# Refining a minibinder against the putative HNH nuclease YajD

Target, YajD: MPYLKKPERIKQTSIKREERNEVYTSTRWRKLRLSYLQQHPLCELCLKEDKVVPSVDVHHITSFMSTTDHLKRIYLAYNPDNLMSLCKECHQKVHNSKACQN

Starting minibinder, 84 residues: QLKKRKFTKEEKQFYQNFFNAVLAFLNRKKEEAKREGDKKGRRKTKGKAKDLLRFQDMLVRIDPSMKKDLKKIRKKIKRLIKQL

Computed backbone of the complex, before any changes:
């Protein structure tokens, strides 16, 4: 048999990935994301600089993975006040500057 | 050549919301530029409004049914250009 021992680090990473995927694959998130994009069709960071660029995705301002509390995670994941619509370039920039949080 | 396809109901709604949001933004920039006597700001705003018309033309070439969906918004953009 091939060696299949899983380090503790890999097991915890798999659990976090599953928890993150539960949010992003949820019907609640898919409906909220589409609704938010419809209501916020302009990239919000570009708009602050008087640039008009269409949004392509929605970003969580505070990562919902920043907490282990179930109720706080639901709040961070699904509260529109914690969302920002962004163009591809801005979404990549905030993602790169916050890579350890997502 | 531009590849033709039909936009979904959701895509059509997104573009209508997008054009309305841009039009609102450009109207605010027009009022700011007029209040401040900012000739450069007026030219920049007019250029953006013309770019918006060109973007609409592209969407209509992809899906001609968009012409109906964009008709009222296009009139408003042209009116904005005349005011600039």
């Amino acid at each position: 048999m091939p060696y299949l021992k899983k380090p503790e680090r890999i097991k915890q990473t798999s659990i976090k990935r599953e928890e993150r995927n539960e949010v992003y694959t949820s019907t609640r998130w898919r409906k909220l994301r589409l609704s938010y994009l419809q209501q916020h069709p302009l990239c919000e960071l570009c708009l602050k600089e008087d640039k008009v660029v269409p949004s392509v995705d929605v970003h969580h301002i505070t990562s919902f993975m920043s907490t282990t509390d179930h109720l706080k995670r639901i709040y961070l994941a699904y509260n529109p006040d914690n969302l920002m619509s962004l163009c591809k370039e801005c979404h990549q920039k905030v993602h790169n500057s916050k890579a350890c949080q997502n | 050549q531009l590849k033709k396809r039909k936009f979904t109901k959701e895509e059509k709604q997104f573009y209508q919301n997008f054009f309305n949001a841009v039009l609102a933004f450009l109207n605010r920039k027009k009022e700011e530029a007029k209040r401040e006597g900012d000739k450069k700001g007026r030219r920049k705003t007019k250029g953006k409004a013309k770019d918006l018309l060109r973007f609409q033309d592209m969407l209509v070439r992809i899906d001609p049914s968009m012409k109906k969906d964009l008709k009222k918004i296009r009139k408003k953009i042209k009116r904005l250009i005349k005011q600039l």

The site on YajD spans helix and loop residues. Leu37, Pro41, Leu42, Leu47, Val52 and Pro54 form a nonpolar surface, with polar Gln38 toward one end and acidic Asp50 toward the other. The binder covers it mainly with its first helix.

All structures and effects on binding described here are computed, not measured. Each variant is made from, and compared with, the best design so far, called the parent sequence.

## 1. Ala21→Tyr/Phe25→Tyr

In the binder's first helix, Ala21 rests against target Pro41 and Leu42, and Phe25 against Leu47, Asp50 and Val52. The variant comes out far behind in the prediction. No reliable binding pose emerges, so contacts cannot explain the loss, though two enlargements at once may be more than this interface can absorb.

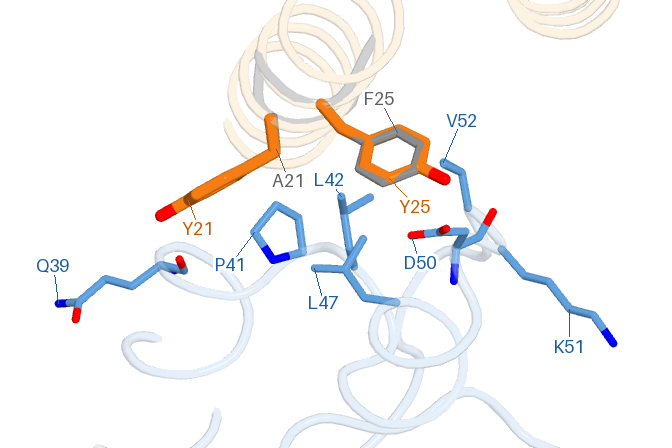
Ala21→Tyr/Phe25→Tyr laid onto the parent's pose, with old side chains gray, new ones orange and target residues, including Pro41, Leu42 and Asp50, blue. Only one of the repeated predictions is pictured each time, with dashes for its possible hydrogen bonds; the text goes by what most predictions agree on, which may be fewer bonds.

## 2. Asn17→Leu

Binder Asn17 hydrogen-bonds to both the backbone and the side chain of target Gln38. With leucine, the design falls far behind in the prediction and cannot be placed with confidence. Leucine is similar in size but lacks the amide, so the missing hydrogen bonds are the likely cause.

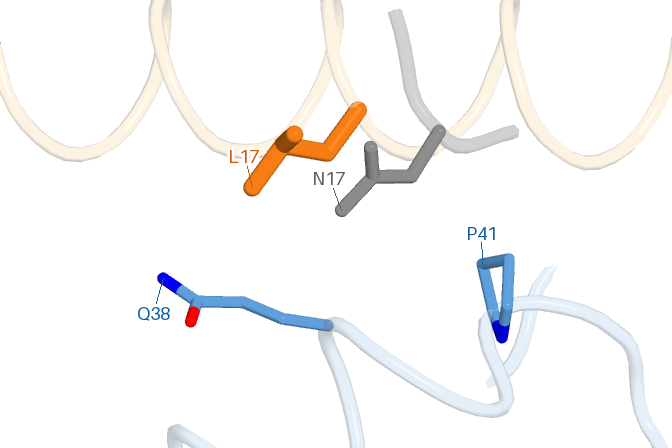
Asn17→Leu beside target Gln38 and Pro41.

## 3. Phe25→Tyr/Lys29→Arg

Both original residues meet target Asp50, Phe25 through packing and Lys29 through a salt bridge. The prediction puts this variant behind the parent sequence. Although both replacements are conservative, the pose is uncertain, and neither can be singled out as the cause.

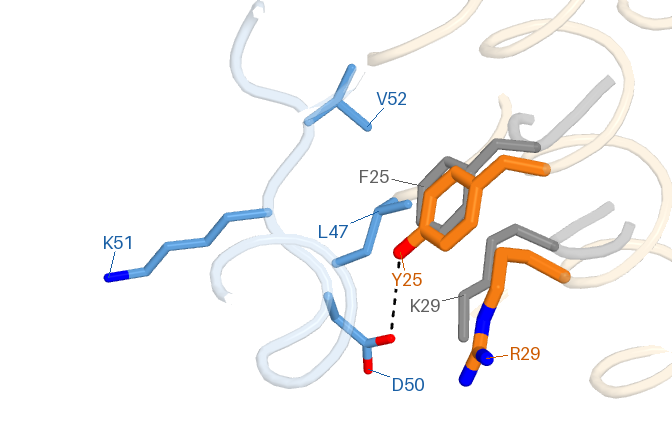
Phe25→Tyr/Lys29→Arg near target Leu47, Asp50 and Val52.

## 4. Glu10→Phe

Early in the first helix, binder Glu10 makes only a backbone hydrogen bond to target Gln38. This variant comes out far ahead in the prediction and becomes the parent sequence. Phe10 keeps that bond and also lies against target Leu34 and Gln38. Exchanging a charged side chain for one that covers an exposed leucine probably explains the gain.

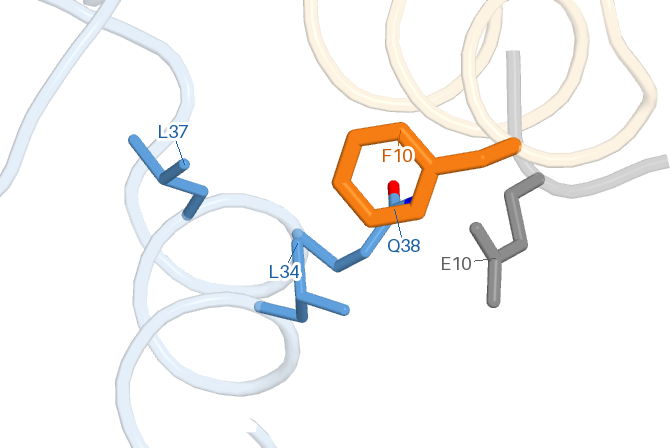
Glu10→Phe with target Leu34, Leu37 and Gln38.

## 5. Gln13→Thr/Phe25→Tyr

Binder Gln13 leans on target Gln38, while Phe25 covers Leu47, Asp50 and Val52. The pair comes out about level in the prediction and is not kept. Thr13 still touches Gln38, and Tyr25 retains the nonpolar contacts while hydrogen-bonding to Asp50. That bond may do little more than replace bonds to water.

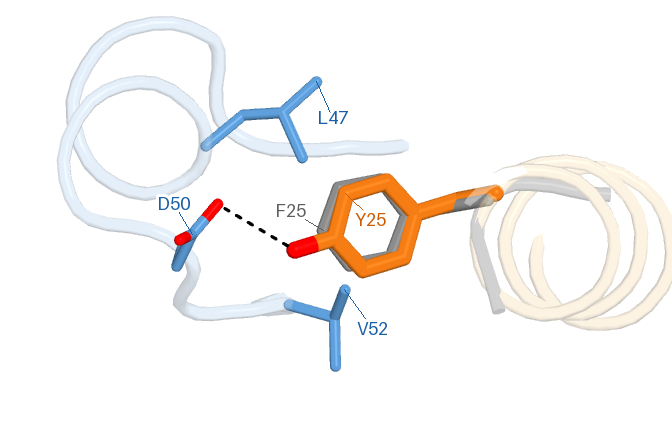
Phe25→Tyr among target Leu47, Asp50 and Val52.

## 6. Thr8→Ser/Val22→Ala

Thr8 sits in a binder loop with no lasting target contact, and Val22, in the first helix, touches target Val52. The variant moves ahead in the prediction, and both replacements join Phe10 in the parent sequence.

Ser8 remains free of the target, Ala22 only grazes Leu42 and Val52, and binder Phe18 now reaches Val52. A smaller neighbour may let that ring settle more closely, but the effects of the two replacements cannot be separated.

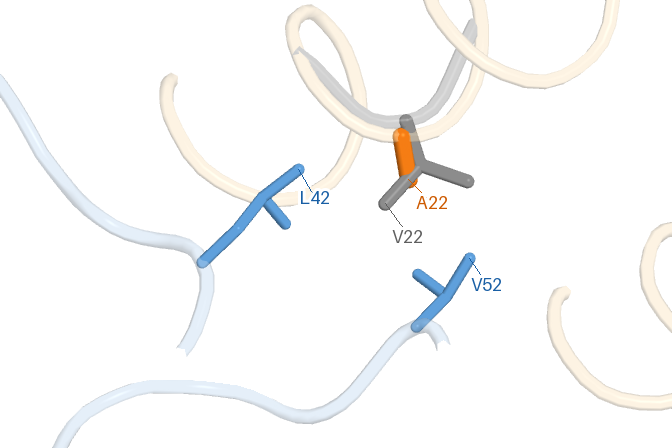
Val22→Ala opposite target Leu42 and Val52.

## 7. Asn17→Asp/Ala22→Leu

In this parent sequence, Asn17 bonds to target Gln38 and touches Pro41, while Ala22 skims Leu42 and Val52. The prediction leaves the variant far behind, without a dependable pose. Aspartate cannot donate hydrogen bonds as the amide does, and leucine may crowd binder Phe18. Either or both could be responsible.

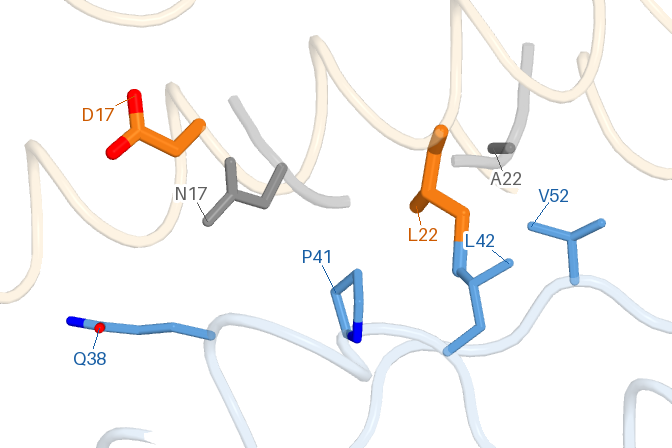
Asn17→Asp/Ala22→Leu with target Gln38, Pro41, Leu42 and Val52.

## 8. Phe25→Tyr/Leu52→Ala

Binder Phe25 lies on target Leu47, Asp50 and Val52, and binder Leu52, in the second helix, just brushes that valine. The predicted result is a near tie, so the parent sequence stays. Tyr25 hydrogen-bonds to Asp50, whose salt bridge passes from binder Lys29 to Lys48. Ala52 makes no steady contact, suggesting that the leucine adds little.

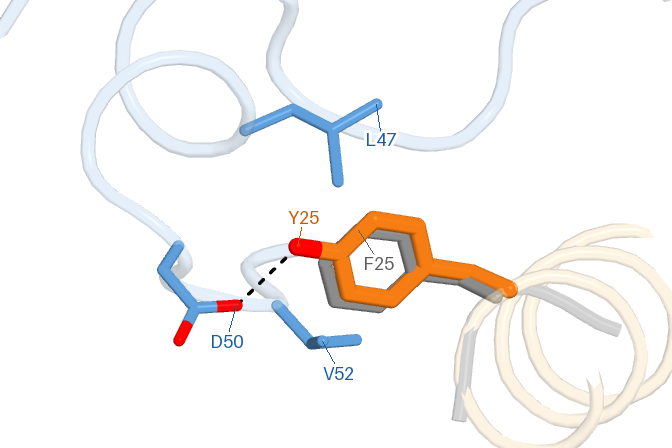
Phe25→Tyr facing target Leu47, Asp50 and Val52.

## 9. Phe10→His/Phe18→Gln

Binder Phe10 covers target Leu34 and Gln38, and Phe18 spreads over Pro41, Leu42, Val52, Val53 and Pro54. This pair lands far behind in the prediction. No trustworthy pose remains, plausibly because polar side chains suit these nonpolar surfaces poorly, though each replacement's share is unknown.

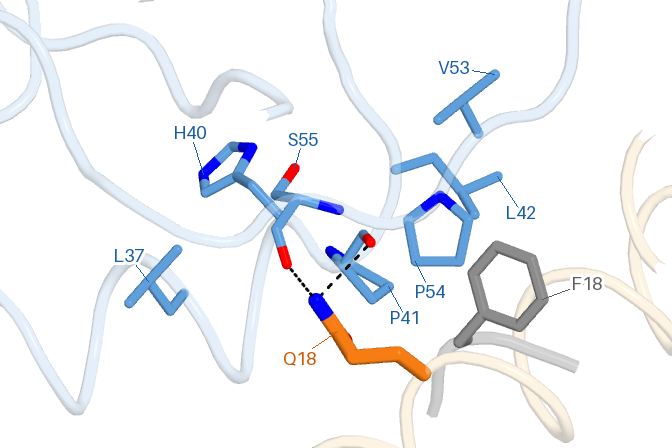
Phe18→Gln amid target Pro41, Leu42, Val53 and Pro54.

## 10. Lys29→Arg

Binder Lys29 forms a salt bridge with target Asp50. Arginine comes out neither ahead nor behind in the prediction and is not carried forward. It preserves the bridge, and binder Lys48 forms one with Asp50 too. Either positive side chain appears to serve.

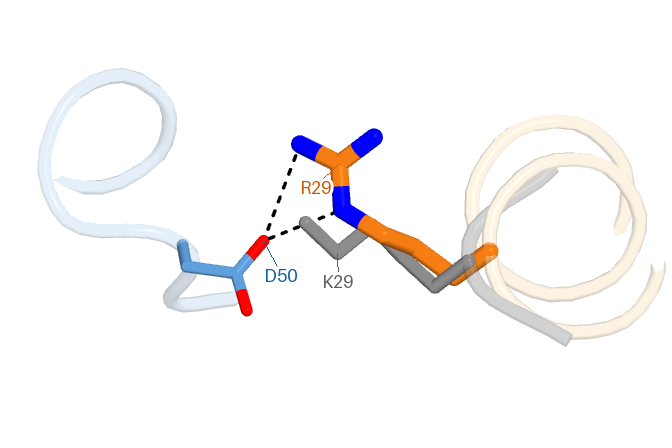
Lys29→Arg next to target Asp50.

## 11. Phe14→Met

Binder Phe14 nestles against target Leu37, Pro41 and Pro54 and makes a backbone hydrogen bond to Gln38. In the prediction, methionine drops far behind. It touches only Leu37, and although binder Ala21 gains contact with Pro41, Phe10 and Gln13 lose their hold on Gln38. The broad, rigid ring seems to seat this whole stretch of helix in a way a flexible chain cannot.

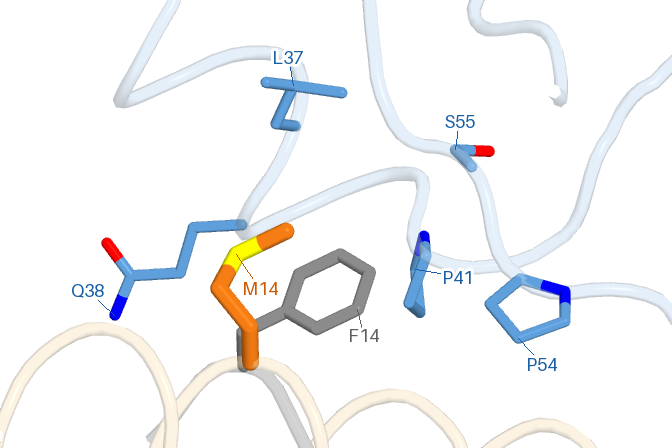
Phe14→Met with target Leu37, Gln38, Pro41 and Pro54.

## 12. Phe25→Tyr

Binder Phe25, over target Leu47, Asp50 and Val52, now changes alone. The variant runs about even in the prediction and is not adopted. Tyr25 again hydrogen-bonds to Asp50, and binder Lys48 takes over the salt bridge from Lys29. The polar contacts apparently rearrange with no net benefit.

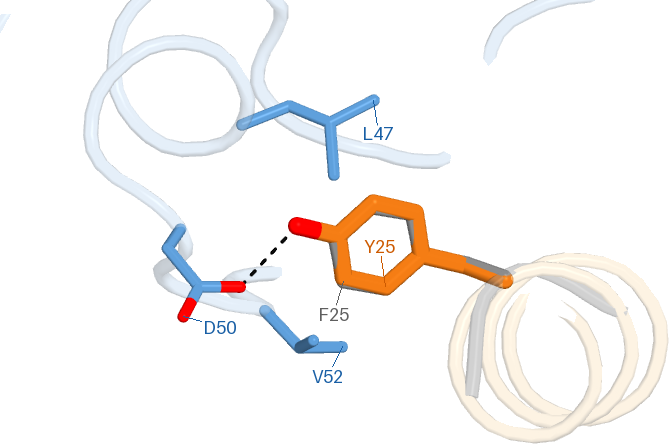
Phe25→Tyr alongside target Leu47, Asp50 and Val52.

## 13. Phe10→Val

The ring of binder Phe10 contacts target Leu34 and Gln38. Valine finishes roughly level in the prediction, and the parent sequence keeps phenylalanine. Val10 retains the Leu34 contact and the backbone bond to Gln38. This suggests that the gain in variant 4 depends more on nonpolar character than on an aromatic ring.

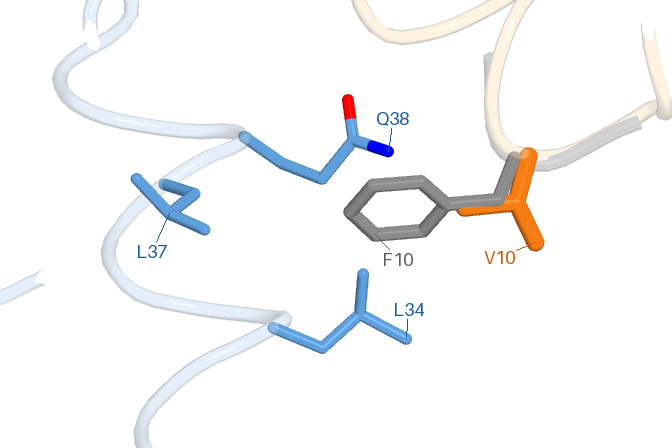
Phe10→Val near target Leu34, Leu37 and Gln38.

## 14. Ala21→Tyr

Binder Ala21 touches target Leu42. The prediction shows essentially no change, so alanine stays. Tyr21 lies along target Gln39, Pro41 and Leu42 and hydrogen-bonds to the Gln39 backbone, showing that added contacts need not improve a design. Each tyrosine of variant 1 is tolerated alone here, so that earlier loss may reflect their combination or the different parent sequence.

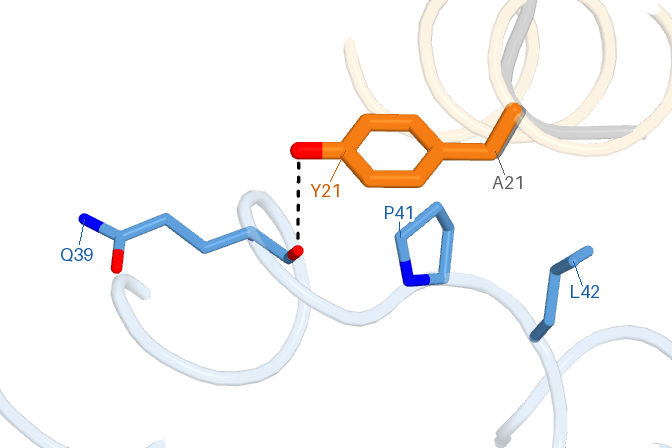
Ala21→Tyr beside target Gln39, Pro41 and Leu42.

## 15. Asn17→Tyr

Binder Asn17 holds target Gln38 through hydrogen bonds and rests on Pro41. Tyrosine comes out behind in the prediction. It touches both residues but makes no hydrogen bonds to them, and the backbone bonds from binder Phe10 and Phe14 to Gln38 also disappear. As in variant 2, a more nonpolar side chain seems a poor substitute for the amide.

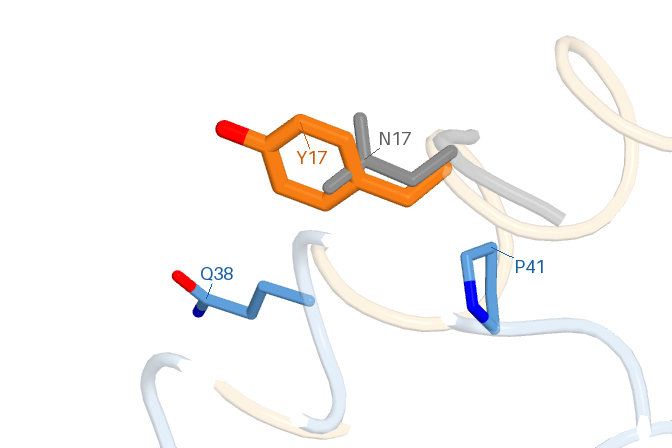
Asn17→Tyr with target Gln38 and Pro41.

## 16. Gln13→Arg/Leu52→Ala

Binder Gln13 lies against target Gln38, and binder Leu52 has only a glancing contact with target Val52. The two designs come out about equal in the prediction, leaving the parent sequence unchanged. Arg13 maintains the Gln38 contact and Ala52 has no lasting partner, so both positions appear permissive.

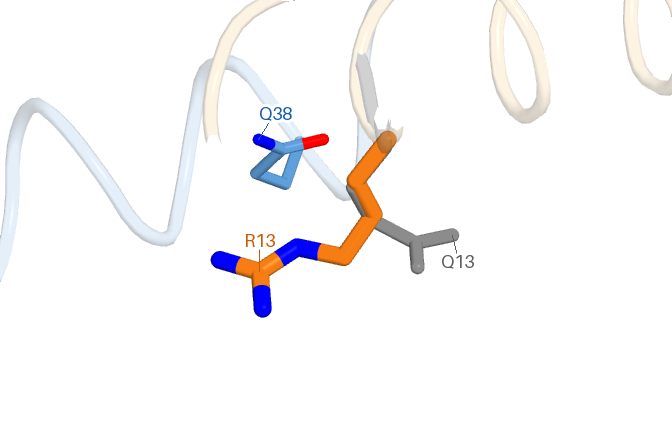
Gln13→Arg next to target Gln38.

## What the predictions favor against YajD

The best design is variant 6, which carries Thr8→Ser/Glu10→Phe/Val22→Ala. It comes out far ahead of the start in the prediction, with a confidently modelled interface.

Final sequence: QLKKRKFSKFEKQFYQNFFNAALAFLNRKKEEAKREGDKKGRRKTKGKAKDLLRFQDMLVRIDPSMKKDLKKIRKKIKRLIKQL

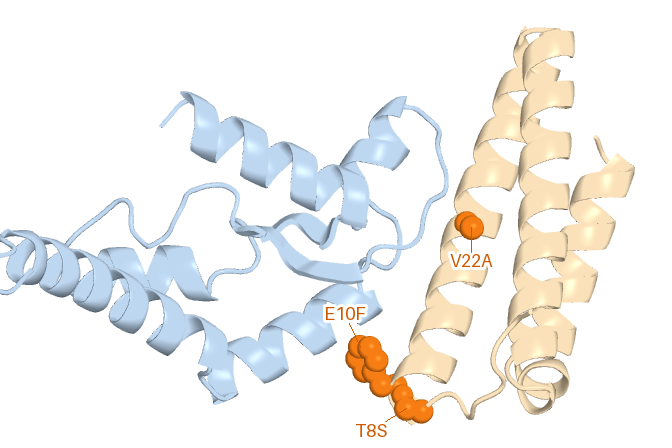
The final complex, with the target pale blue, the binder pale orange and the side chains of Ser8, Phe10 and Ala22 as orange spheres.

The predictions favor a binder helix with a nonpolar face and well-placed polar anchors. Phe14 and Phe18 cover the target surface around Pro41 and Pro54, the amide of Asn17 bonds to target Gln38, and phenylalanine or valine at position 10 reaches target Leu34. Alanine is favored at position 22, at least together with Ser8.

Near target Asp50, the final design accepts phenylalanine or tyrosine at binder position 25, or arginine for lysine at 29, and extra polar contacts there bring no predicted gain in affinity. The changes to avoid are removing the amide at 17, giving up the ring at 14, returning to glutamate at 10, and making positions 10 and 18 polar together.